Fitting an antibody to a PqqD family protein

The site on this PqqD family protein from Bacillota poses a problem of mixed chemistry. It spans helices, strands and loops, with aliphatic and aromatic side chains lying among charged ones. A binder has to cover nonpolar surface without stranding polar groups that would otherwise be in water.

The target sequence, which may be one domain of the protein, is: MKYKLSSNLNISKTDDGGSIVLNSNDGQYYHLDQLTTNFLNLLIEGVSFEEFCKNISISYSVKLSQVMEDYKEILEKLQKLQILEVDK

The starting binder is an antibody Fv with these heavy-chain and light-chain variable domains: VH: QVQLQQPGAELVRPGASVKLSCKASGYTSFSSQINWFKQRPDQGLEWIGRIDILPGAQHYNQKFKDKAILTVDRSSSTAYMQLSSLTSEDSAVYYCTRRDGIEEVSNDFDYWGQGTSVTVSS VL: DVVMTQTPLSLPVSLGDQASISCRSSQTPPHNKGLSFLHWYLQKPGQSPKLLIYKVSNRVSGVPDRFSGSGSGTDFTLKISRVEAEDLGVYFCSQELQIPPTFGGGTKLEIK

Folding the sequences together gives this model.
């Protein structure tokens, strides 16, 4: 599954390594922390959700199924907030 | 619902250290952060710092970087703050809070622990 | 650090009155033209703070609509249209984007 940024977003970096995301259509805005920003950037660069979770699981020696559960919630939230959408 | 459990009170001597706990009543997501705040009586809140559950990275208020050490034990869903070289100015209520990685709609309240009252007394 | 200044420090009211609390920040964050991560909390005696309003004007689920937030730039206001006994306590504004996050000194809403 490939993902792309939703249209009409303005994204700027913050001092903590995160980002501010503004939707210019409805004026909604959000702060993403550094890890969520990295997740978003990797997905839009074509790294799959499963590959991201495997890399996290290996890097931090944590259970893959738990990483997938936790980041699926973030992925769903990014889509609900119209930051990210499926690219098909 | 997830709640953050903190001990109610700690009485400590000047010059000593104390380690405050913040235990989640349920699972704490790897995408979450634990923040710590200091509140002295009749004063506002001061942010001490935060720790990201994964990878355990700490971010400190510069004012507190030599006073506090933040850690997390993911297996017990417990975050810790160690305060060192205690003085009377460290007497305060200390709160922990949980945030997720996206600041947005409040359907997920940022839950605050009930706070730990630290009293530094000779 | 961004200094958050609240006025008044104490706000005595009768039940049913309108209340208005002001919060001013010493600066706007450089990455955020017109976008404010400005929040309002209520702390009742013996309790931890509770979030009421986030990002200037958004009520947390379950917060009554008698609470409203407004403002832009460096000037922000919390209004309570009809104060009830459960509204009494100390109100804090906060900015939670620029490191360190900072809080106002508080406004005590109390009975005359």
């Amino acid at each position: 599954m490939k993902y792309k940024l939703s249209s009409n977003l303005n994204i700027s970096k913050t001092d903590d390594g995160g980002s501010i995301v503004l939707n210019s259509n409805d004026g909604q805005y959000y702060h993403l922390d550094q890890l969520t920003t990295n997740f978003l950037n990797l997905l839009i660069e074509g790294v799959s959700f499963e590959e991201f979770c495997k890399n996290i699981s290996i890097s931090y020696s944590v259970k893959l199924s738990q990483v997938m559960e936790d980041y699926k919630e973030i992925l769903e939230k990014l889509q609900k907030l119209q930051i990210l959408e499926v690219d098909k | 619902q997830v709640q953050l459990q903190q001990p109610g009170a700690e009485l400590v001597r000047p010059g000593a250290s104390v380690k405050l706990s913040c235990k989640a009543s349920g699972y704490t997501s790897f995408s979450s952060q634990i923040n710590w705040f200091k509140q002295r009586p009749d004063q506002g809140l001061e942010w001490i710092g935060r720790i990201d559950i994964l990878p355990g990275a700490q971010h400190y208020n510069q004012k507190f970087k030599d006073k506090a050490i933040l850690t997390v034990d993911r297996s017990s869903s417990t975050a810790y703050m160690q305060l060192s070289s205690l003085t009377s100015e460290d007497s305060a209520v200390y709160y922990c809070t949980r945030r997720d990685g996206i600041e947005e709609v409040s359907n997920d309240f940022d839950y605050w622990g009930q706070g730990t009252s630290v009293t530094v007394s000779s | 650090d961004v200094v958050m200044t609240q006025t008044p420090l104490s706000l005595p009211v009768s039940l049913g009155d309108q209340a208005s609390i002001s919060c001013r920040s010493s600066q706007t964050p450089p990455h955020n033209k017109g976008l404010s991560f400005l929040h309002w909390y209520l702390q009742k005696p013996g309790q931890s703070p509770k979030l009421l309003i986030y990002k200037v004007s958004n009520r947390v689920s379950g917060v009554p609509d008698r609470f409203s937030g407004s403002g832009s730039g460096t000037d922000f206001t919390l209004k309570i249209s009809r104060v009830e006994a459960e509204d009494l306590g100390v109100y804090f504004c906060s900015q939670e984007l620029q490191i360190p996050p900072t809080f106002g000194g508080g406004t005590k809403l109390e009975i005359k």

Residues are numbered sequentially along each chain, not by an antibody scheme. Every structure and binding effect here is computed, and none is measured. Each step makes one substitution in the best design so far and is judged against that design.

Should light-chain Leu97→Tyr go into affinity maturation?

Result: No; it is predicted to undermine binding. In CDR-L3, the leucine packs against target Ile20 and His31, both on strands, whereas tyrosine keeps no steady contact. Its larger ring may be awkward to accommodate here. Leucine stays.

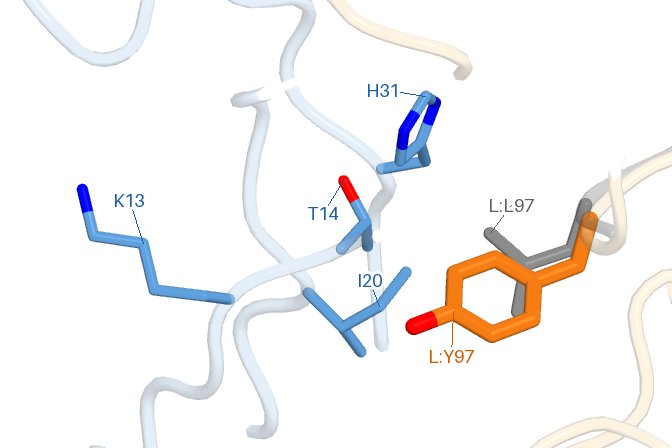
Light-chain Leu97→Tyr with target Lys13, Thr14, Ile20 and His31, showing the old side chain in gray, the new one in orange and target residues in blue. Only one of the repeated predictions is pictured each time, with dashes for its possible hydrogen bonds; some don't hold up in repeat predictions, and the text doesn't count them.

Could light-chain Leu35→Asp boost affinity for the target?

Result: No, it is predicted to reduce binding sharply. This CDR-L1 leucine rests on target Leu22 and Tyr29. With aspartate, the complex cannot be modelled with confidence, so no new contacts can be described. A plausible cause is the cost of pulling a carboxylate out of water onto a largely nonpolar patch. The substitution is dropped.

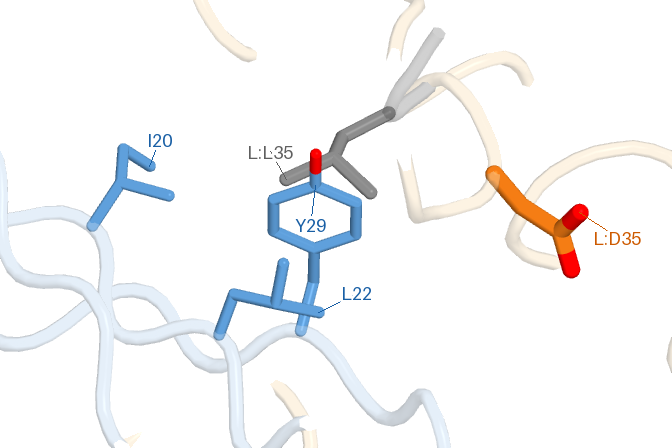
Light-chain Leu35→Asp with target Ile20, Leu22 and Tyr29.

Light-chain Phe37→Leu would impair recognition of the target. True?

Result: True; predicted recognition is severely impaired. The CDR-L1 phenylalanine touches target Ile20, Tyr29, Tyr30 and His31, and leucine holds none of them steadily. Light-chain Leu35 also loses target Leu22, light-chain Leu97 loses target Ile20, and heavy-chain Gln33 loses its hydrogen bond to target Asp33. Some new CDR-H3 packing does not compensate. The broad, flat ring appears to organize this part of the interface, and it is retained.

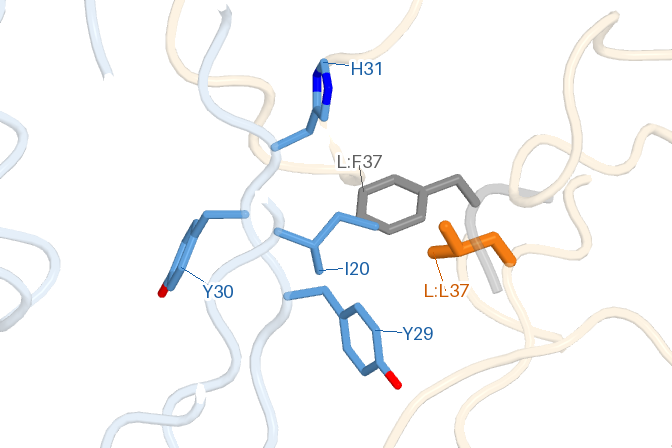
Light-chain Phe37→Leu with target Ile20, Tyr29, Tyr30 and His31.

Should the light-chain Leu97→His variant be considered a downgrade?

Result: No, it is predicted to be a lateral move. Like tyrosine, histidine gives up steady packing on target Ile20 and His31. Losing those contacts therefore cannot by itself explain the tyrosine penalty; perhaps the smaller ring is easier to house. With nothing gained, leucine remains.

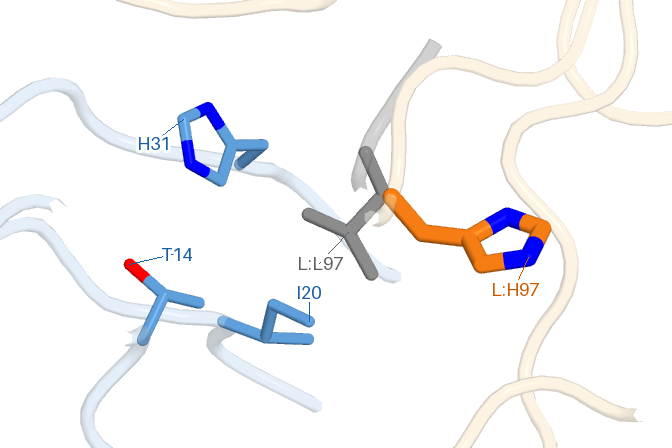
Light-chain Leu97→His with target Thr14, Ile20 and His31.

What is heavy-chain Ile102→Leu likely to do to binding?

Result: Next to nothing, in the prediction. Isoleucine in CDR-H3 packs on target Leu32, Thr36, Lys77 and Leu78, where a strand meets helices. Leucine trades Thr36 for target Leu81, while heavy-chain Glu104 loses target Tyr30. The two isomers seem to cover this mostly hydrophobic surface about equally well, and isoleucine stays.

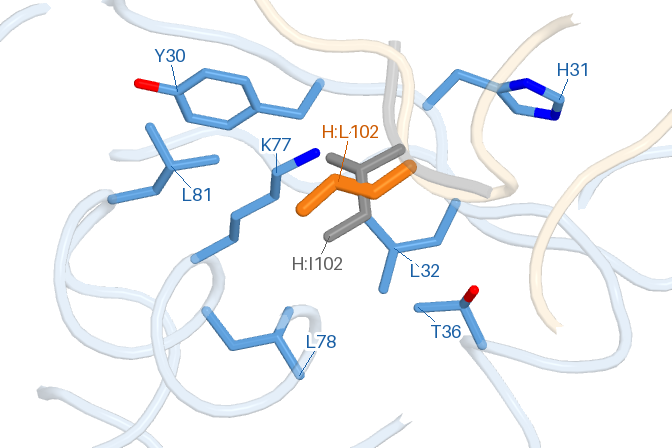
Heavy-chain Ile102→Leu with target Leu32, Thr36, Lys77, Leu78 and Leu81.

After light-chain Gln98→Lys, how well does the antibody bind?

Result: Less well than before, by prediction. The CDR-L3 glutamine has no steady target contact. Lysine only grazes target Asp15 and forms no salt bridge, although light-chain Ile99 gains packing on target Asp16. These contacts do not explain the decline. Glutamine is kept.

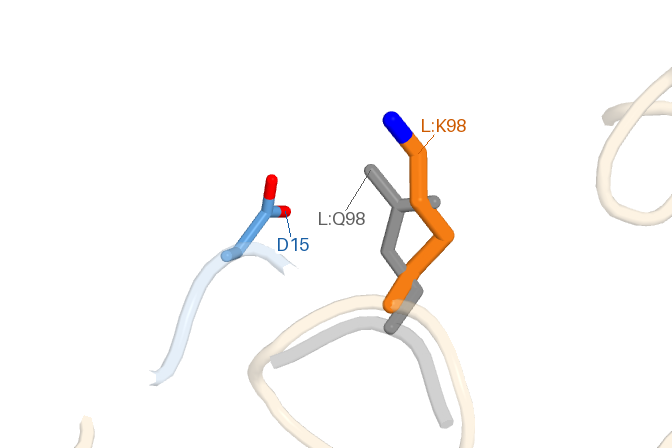
Light-chain Gln98→Lys with target Asp15.

Should heavy-chain Phe30→Gly go into affinity maturation?

Result: No; it is expected to weaken binding. This CDR-H1 phenylalanine packs on target Val62, Gln66, Val67 and Asp70, and makes a backbone hydrogen bond to Asp70. Glycine merely brushes Asp70, and the binder shifts. CDR-H2 finds new contacts, but heavy-chain Leu54 leaves target Tyr60, light-chain Leu35 leaves target Leu22, and heavy-chain Asp100 loses its salt bridge to target Lys77. A side chain here probably helps seat the antibody against the helix, and glycine is discarded.

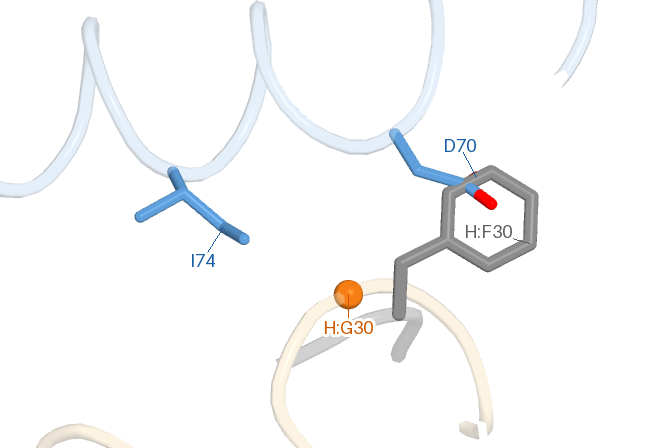
Heavy-chain Phe30→Gly with target Asp70 and Ile74, the old binder laid onto the new pose.

Could light-chain Gln98→Tyr boost affinity?

Result: No, it likely reduces binding in the model. Neither side chain touches the target steadily. Elsewhere, heavy-chain Ile102 gains target Ile74, but light-chain Leu35 loses target Leu22 and light-chain Phe37 loses target Tyr30. Since lysine also fares worse, glutamine may matter indirectly, perhaps by supporting the shape of the light-chain loops. It stays.

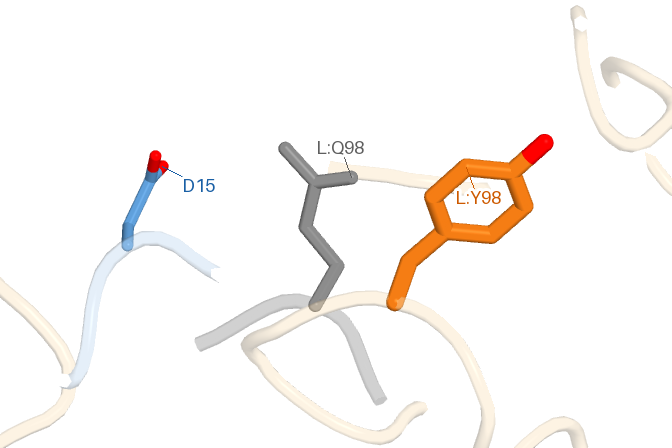
Light-chain Gln98→Tyr with target Asp15.

Heavy-chain Ser31→Leu would impair recognition of the target. True?

Result: Not true; recognition is predicted to improve. In CDR-H1, serine touches target Ile74, while leucine packs against Asp70 and Tyr71 on the same helix. The larger nonpolar side chain probably covers surface that serine cannot reach. This variant becomes the best design so far.

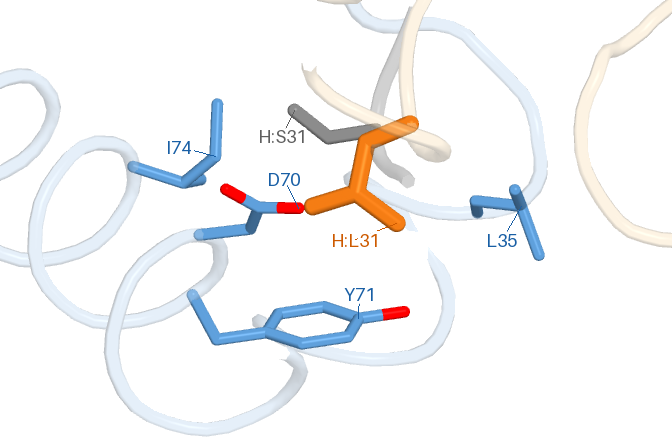
Heavy-chain Ser31→Leu with target Leu35, Asp70, Tyr71 and Ile74.

Should the heavy-chain Phe30→Leu variant be considered a downgrade?

Result: No, it is a predicted upgrade. With heavy-chain Leu31 beside it, phenylalanine packs only on target Val62 and Gln66. Leucine adds target Val67 and Asp70 and preserves the backbone hydrogen bond, though its neighbor Leu31 gives up Asp70. Light-chain His31 also replaces light-chain Asn32 against target Ile20. Taken with the glycine result, this suggests that position 30 needs nonpolar bulk, but that a branched chain fits better than a ring in this setting. The substitution is carried forward.

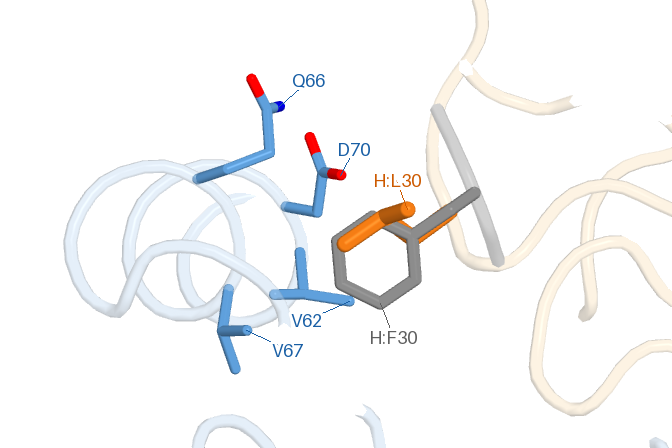
Heavy-chain Phe30→Leu with target Val62, Gln66, Val67 and Asp70.

What is heavy-chain Tyr27→Arg likely to do to binding?

Result: Little is predicted to change. The CDR-H1 tyrosine packs on target Asp70 and hydrogen-bonds to it. Arginine packs on target Glu69 and forms salt bridges with Glu69, Asp70 and Glu73. The charges match, but the cost of shedding water and restraining a flexible side chain may cancel the benefit. Tyrosine remains.

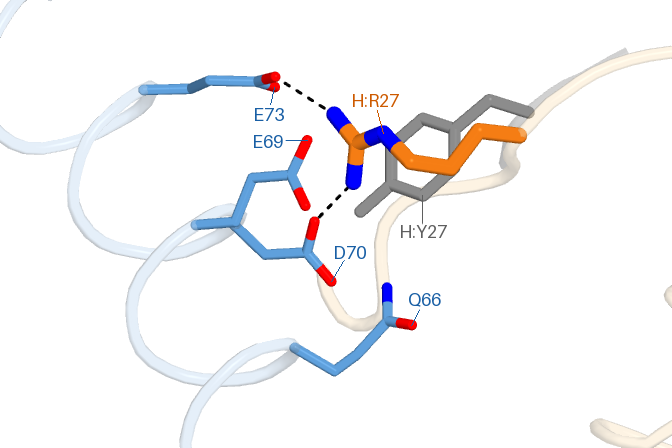
Heavy-chain Tyr27→Arg with target Gln66, Glu69, Asp70 and Glu73.

After heavy-chain Ile102→Phe, how well does the antibody bind?

Result: About as well as before, by prediction. Phenylalanine keeps all of isoleucine's partners and adds target Ile74 and Leu81. As with leucine, the site seems to accept another hydrophobic shape without rewarding it, even when it touches more of the target. Isoleucine is retained.

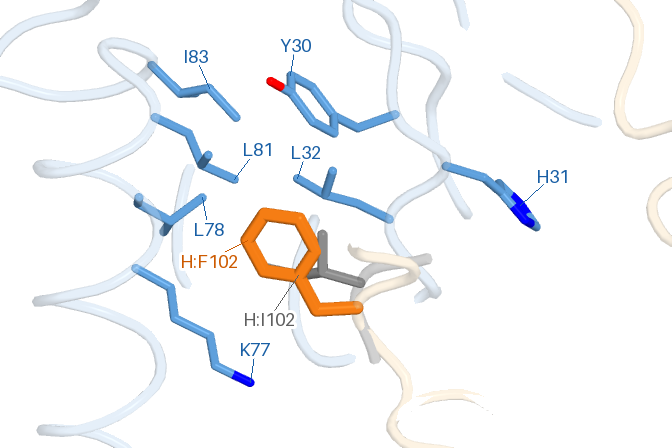
Heavy-chain Ile102→Phe with target Leu32, Lys77, Leu78 and Leu81.

Should heavy-chain Ser29→Ala go into affinity maturation?

Result: No; it is predicted to undermine binding. The CDR-H1 serine only skims target Asp70. Alanine makes a backbone hydrogen bond to it, and heavy-chain Thr28 and Leu31 gain packing on target Glu73 and Asp70, respectively. However, heavy-chain Tyr27 loses its hydrogen bond to Asp70, heavy-chain Leu30 loses its packing there, and light-chain Leu35 loses target Leu22. The serine hydroxyl may help hold the loop in a favorable shape, and serine stays.

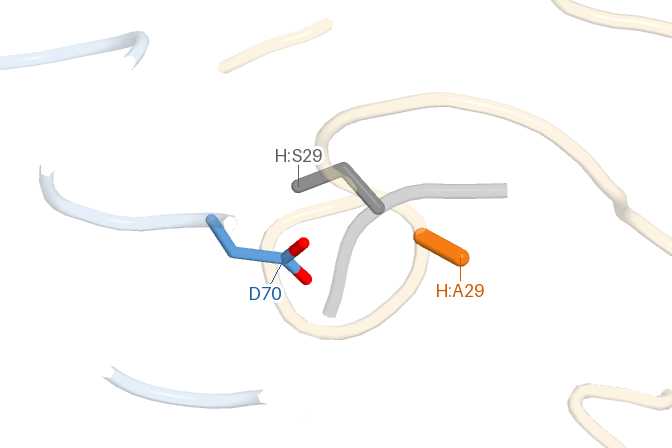
Heavy-chain Ser29→Ala with target Asp70.

Could heavy-chain Pro55→Asn boost affinity?

Result: Yes, it is predicted to boost binding. Both residues pack on target Tyr60 from CDR-H2, so the visible gains lie elsewhere. Heavy-chain Leu54 reaches target Leu35, heavy-chain Leu31 returns to target Asp70, and heavy-chain Arg50 recovers the salt bridge to target Asp16 seen at the start. Releasing proline's backbone constraint may let the loop settle more closely. Asparagine joins the best design so far.

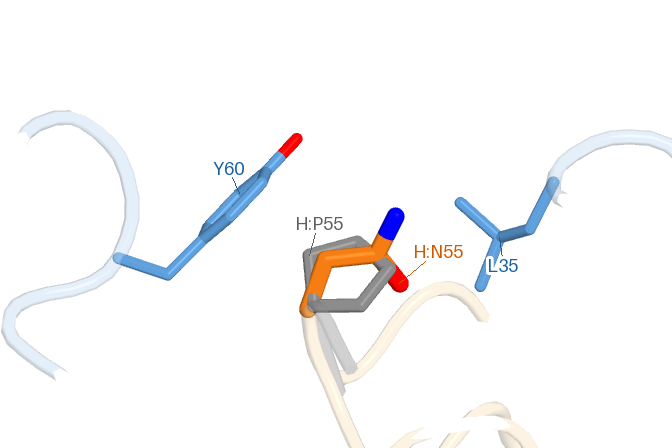
Heavy-chain Pro55→Asn with target Leu35 and Tyr60.

Light-chain His31→Phe would impair recognition of the target. True?

Result: Not true; predicted recognition stays steady. This CDR-L1 histidine lightly touches target Lys13, Thr14 and Ile20, and phenylalanine packs more firmly on the last two. That modest addition apparently counts for little, and histidine is kept.

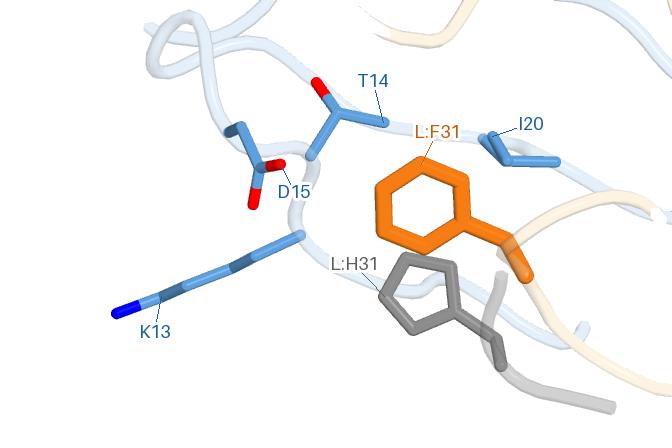
Light-chain His31→Phe with target Lys13, Thr14, Asp15 and Ile20.

Should the heavy-chain Glu104→Pro variant be considered a downgrade?

Result: No, it is essentially level in the prediction. The CDR-H3 glutamate packs on target Tyr30, Lys77 and Leu81, whereas proline has only a glancing contact with Tyr30. Heavy-chain Val105 takes over the packing on Tyr30 and Leu81, which probably offsets the loss. Glutamate remains.

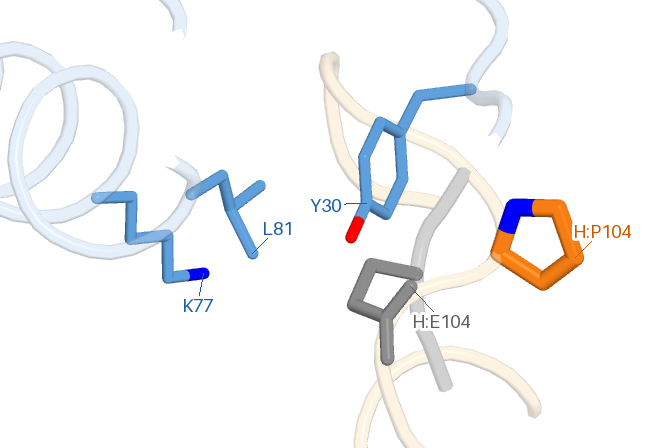
Heavy-chain Glu104→Pro with target Tyr30, Lys77 and Leu81.

The best design overall carries heavy-chain Ser31→Leu, Phe30→Leu and Pro55→Asn. It is predicted to bind far better than the starting antibody, and its interface is modelled with confidence.

Its sequences are: VH: QVQLQQPGAELVRPGASVKLSCKASGYTSLLSQINWFKQRPDQGLEWIGRIDILNGAQHYNQKFKDKAILTVDRSSSTAYMQLSSLTSEDSAVYYCTRRDGIEEVSNDFDYWGQGTSVTVSS VL: DVVMTQTPLSLPVSLGDQASISCRSSQTPPHNKGLSFLHWYLQKPGQSPKLLIYKVSNRVSGVPDRFSGSGSGTDFTLKISRVEAEDLGVYFCSQELQIPPTFGGGTKLEIK

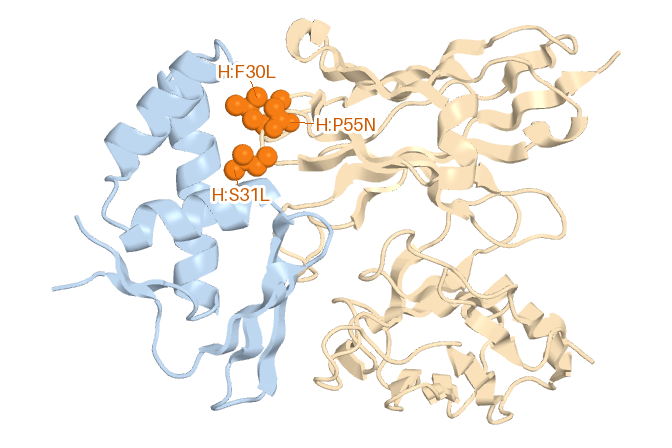
The final complex, with the target in pale blue, the binder in pale orange and side chains that differ from the start as orange spheres.

On the target's strands, the predictions favor an aromatic ring at light-chain 37 and a nonpolar side chain at light-chain 35, together covering target Ile20, Leu22 and Tyr29 through His31. Along the target surface from Val62 to Ile74, they favor leucines at heavy-chain 30 and 31. Beside target Tyr60, they prefer asparagine to proline at heavy-chain 55. At heavy-chain 102, isoleucine, leucine and phenylalanine serve about equally against target Leu32, Lys77 and Leu78.

Polar contacts accompany this packing in the final model. Heavy-chain Arg50 and Asp100 pair with target Asp16 and Lys77, heavy-chain Tyr27 and Gln33 hydrogen-bond to target Asp70 and Asp33, and the CDR-H3 backbone bonds to that of target His31 and Asp33.

The predictions argue most strongly against aspartate at light-chain 35 and leucine at light-chain 37. They also disfavor glycine at heavy-chain 30, tyrosine at light-chain 97, and the tested replacements of heavy-chain Ser29 and light-chain Gln98, although those two residues make little or no contact. Extra salt bridges or larger rings bring no automatic gain: the predictions favor side chains that fit the target while leaving their neighbors well seated.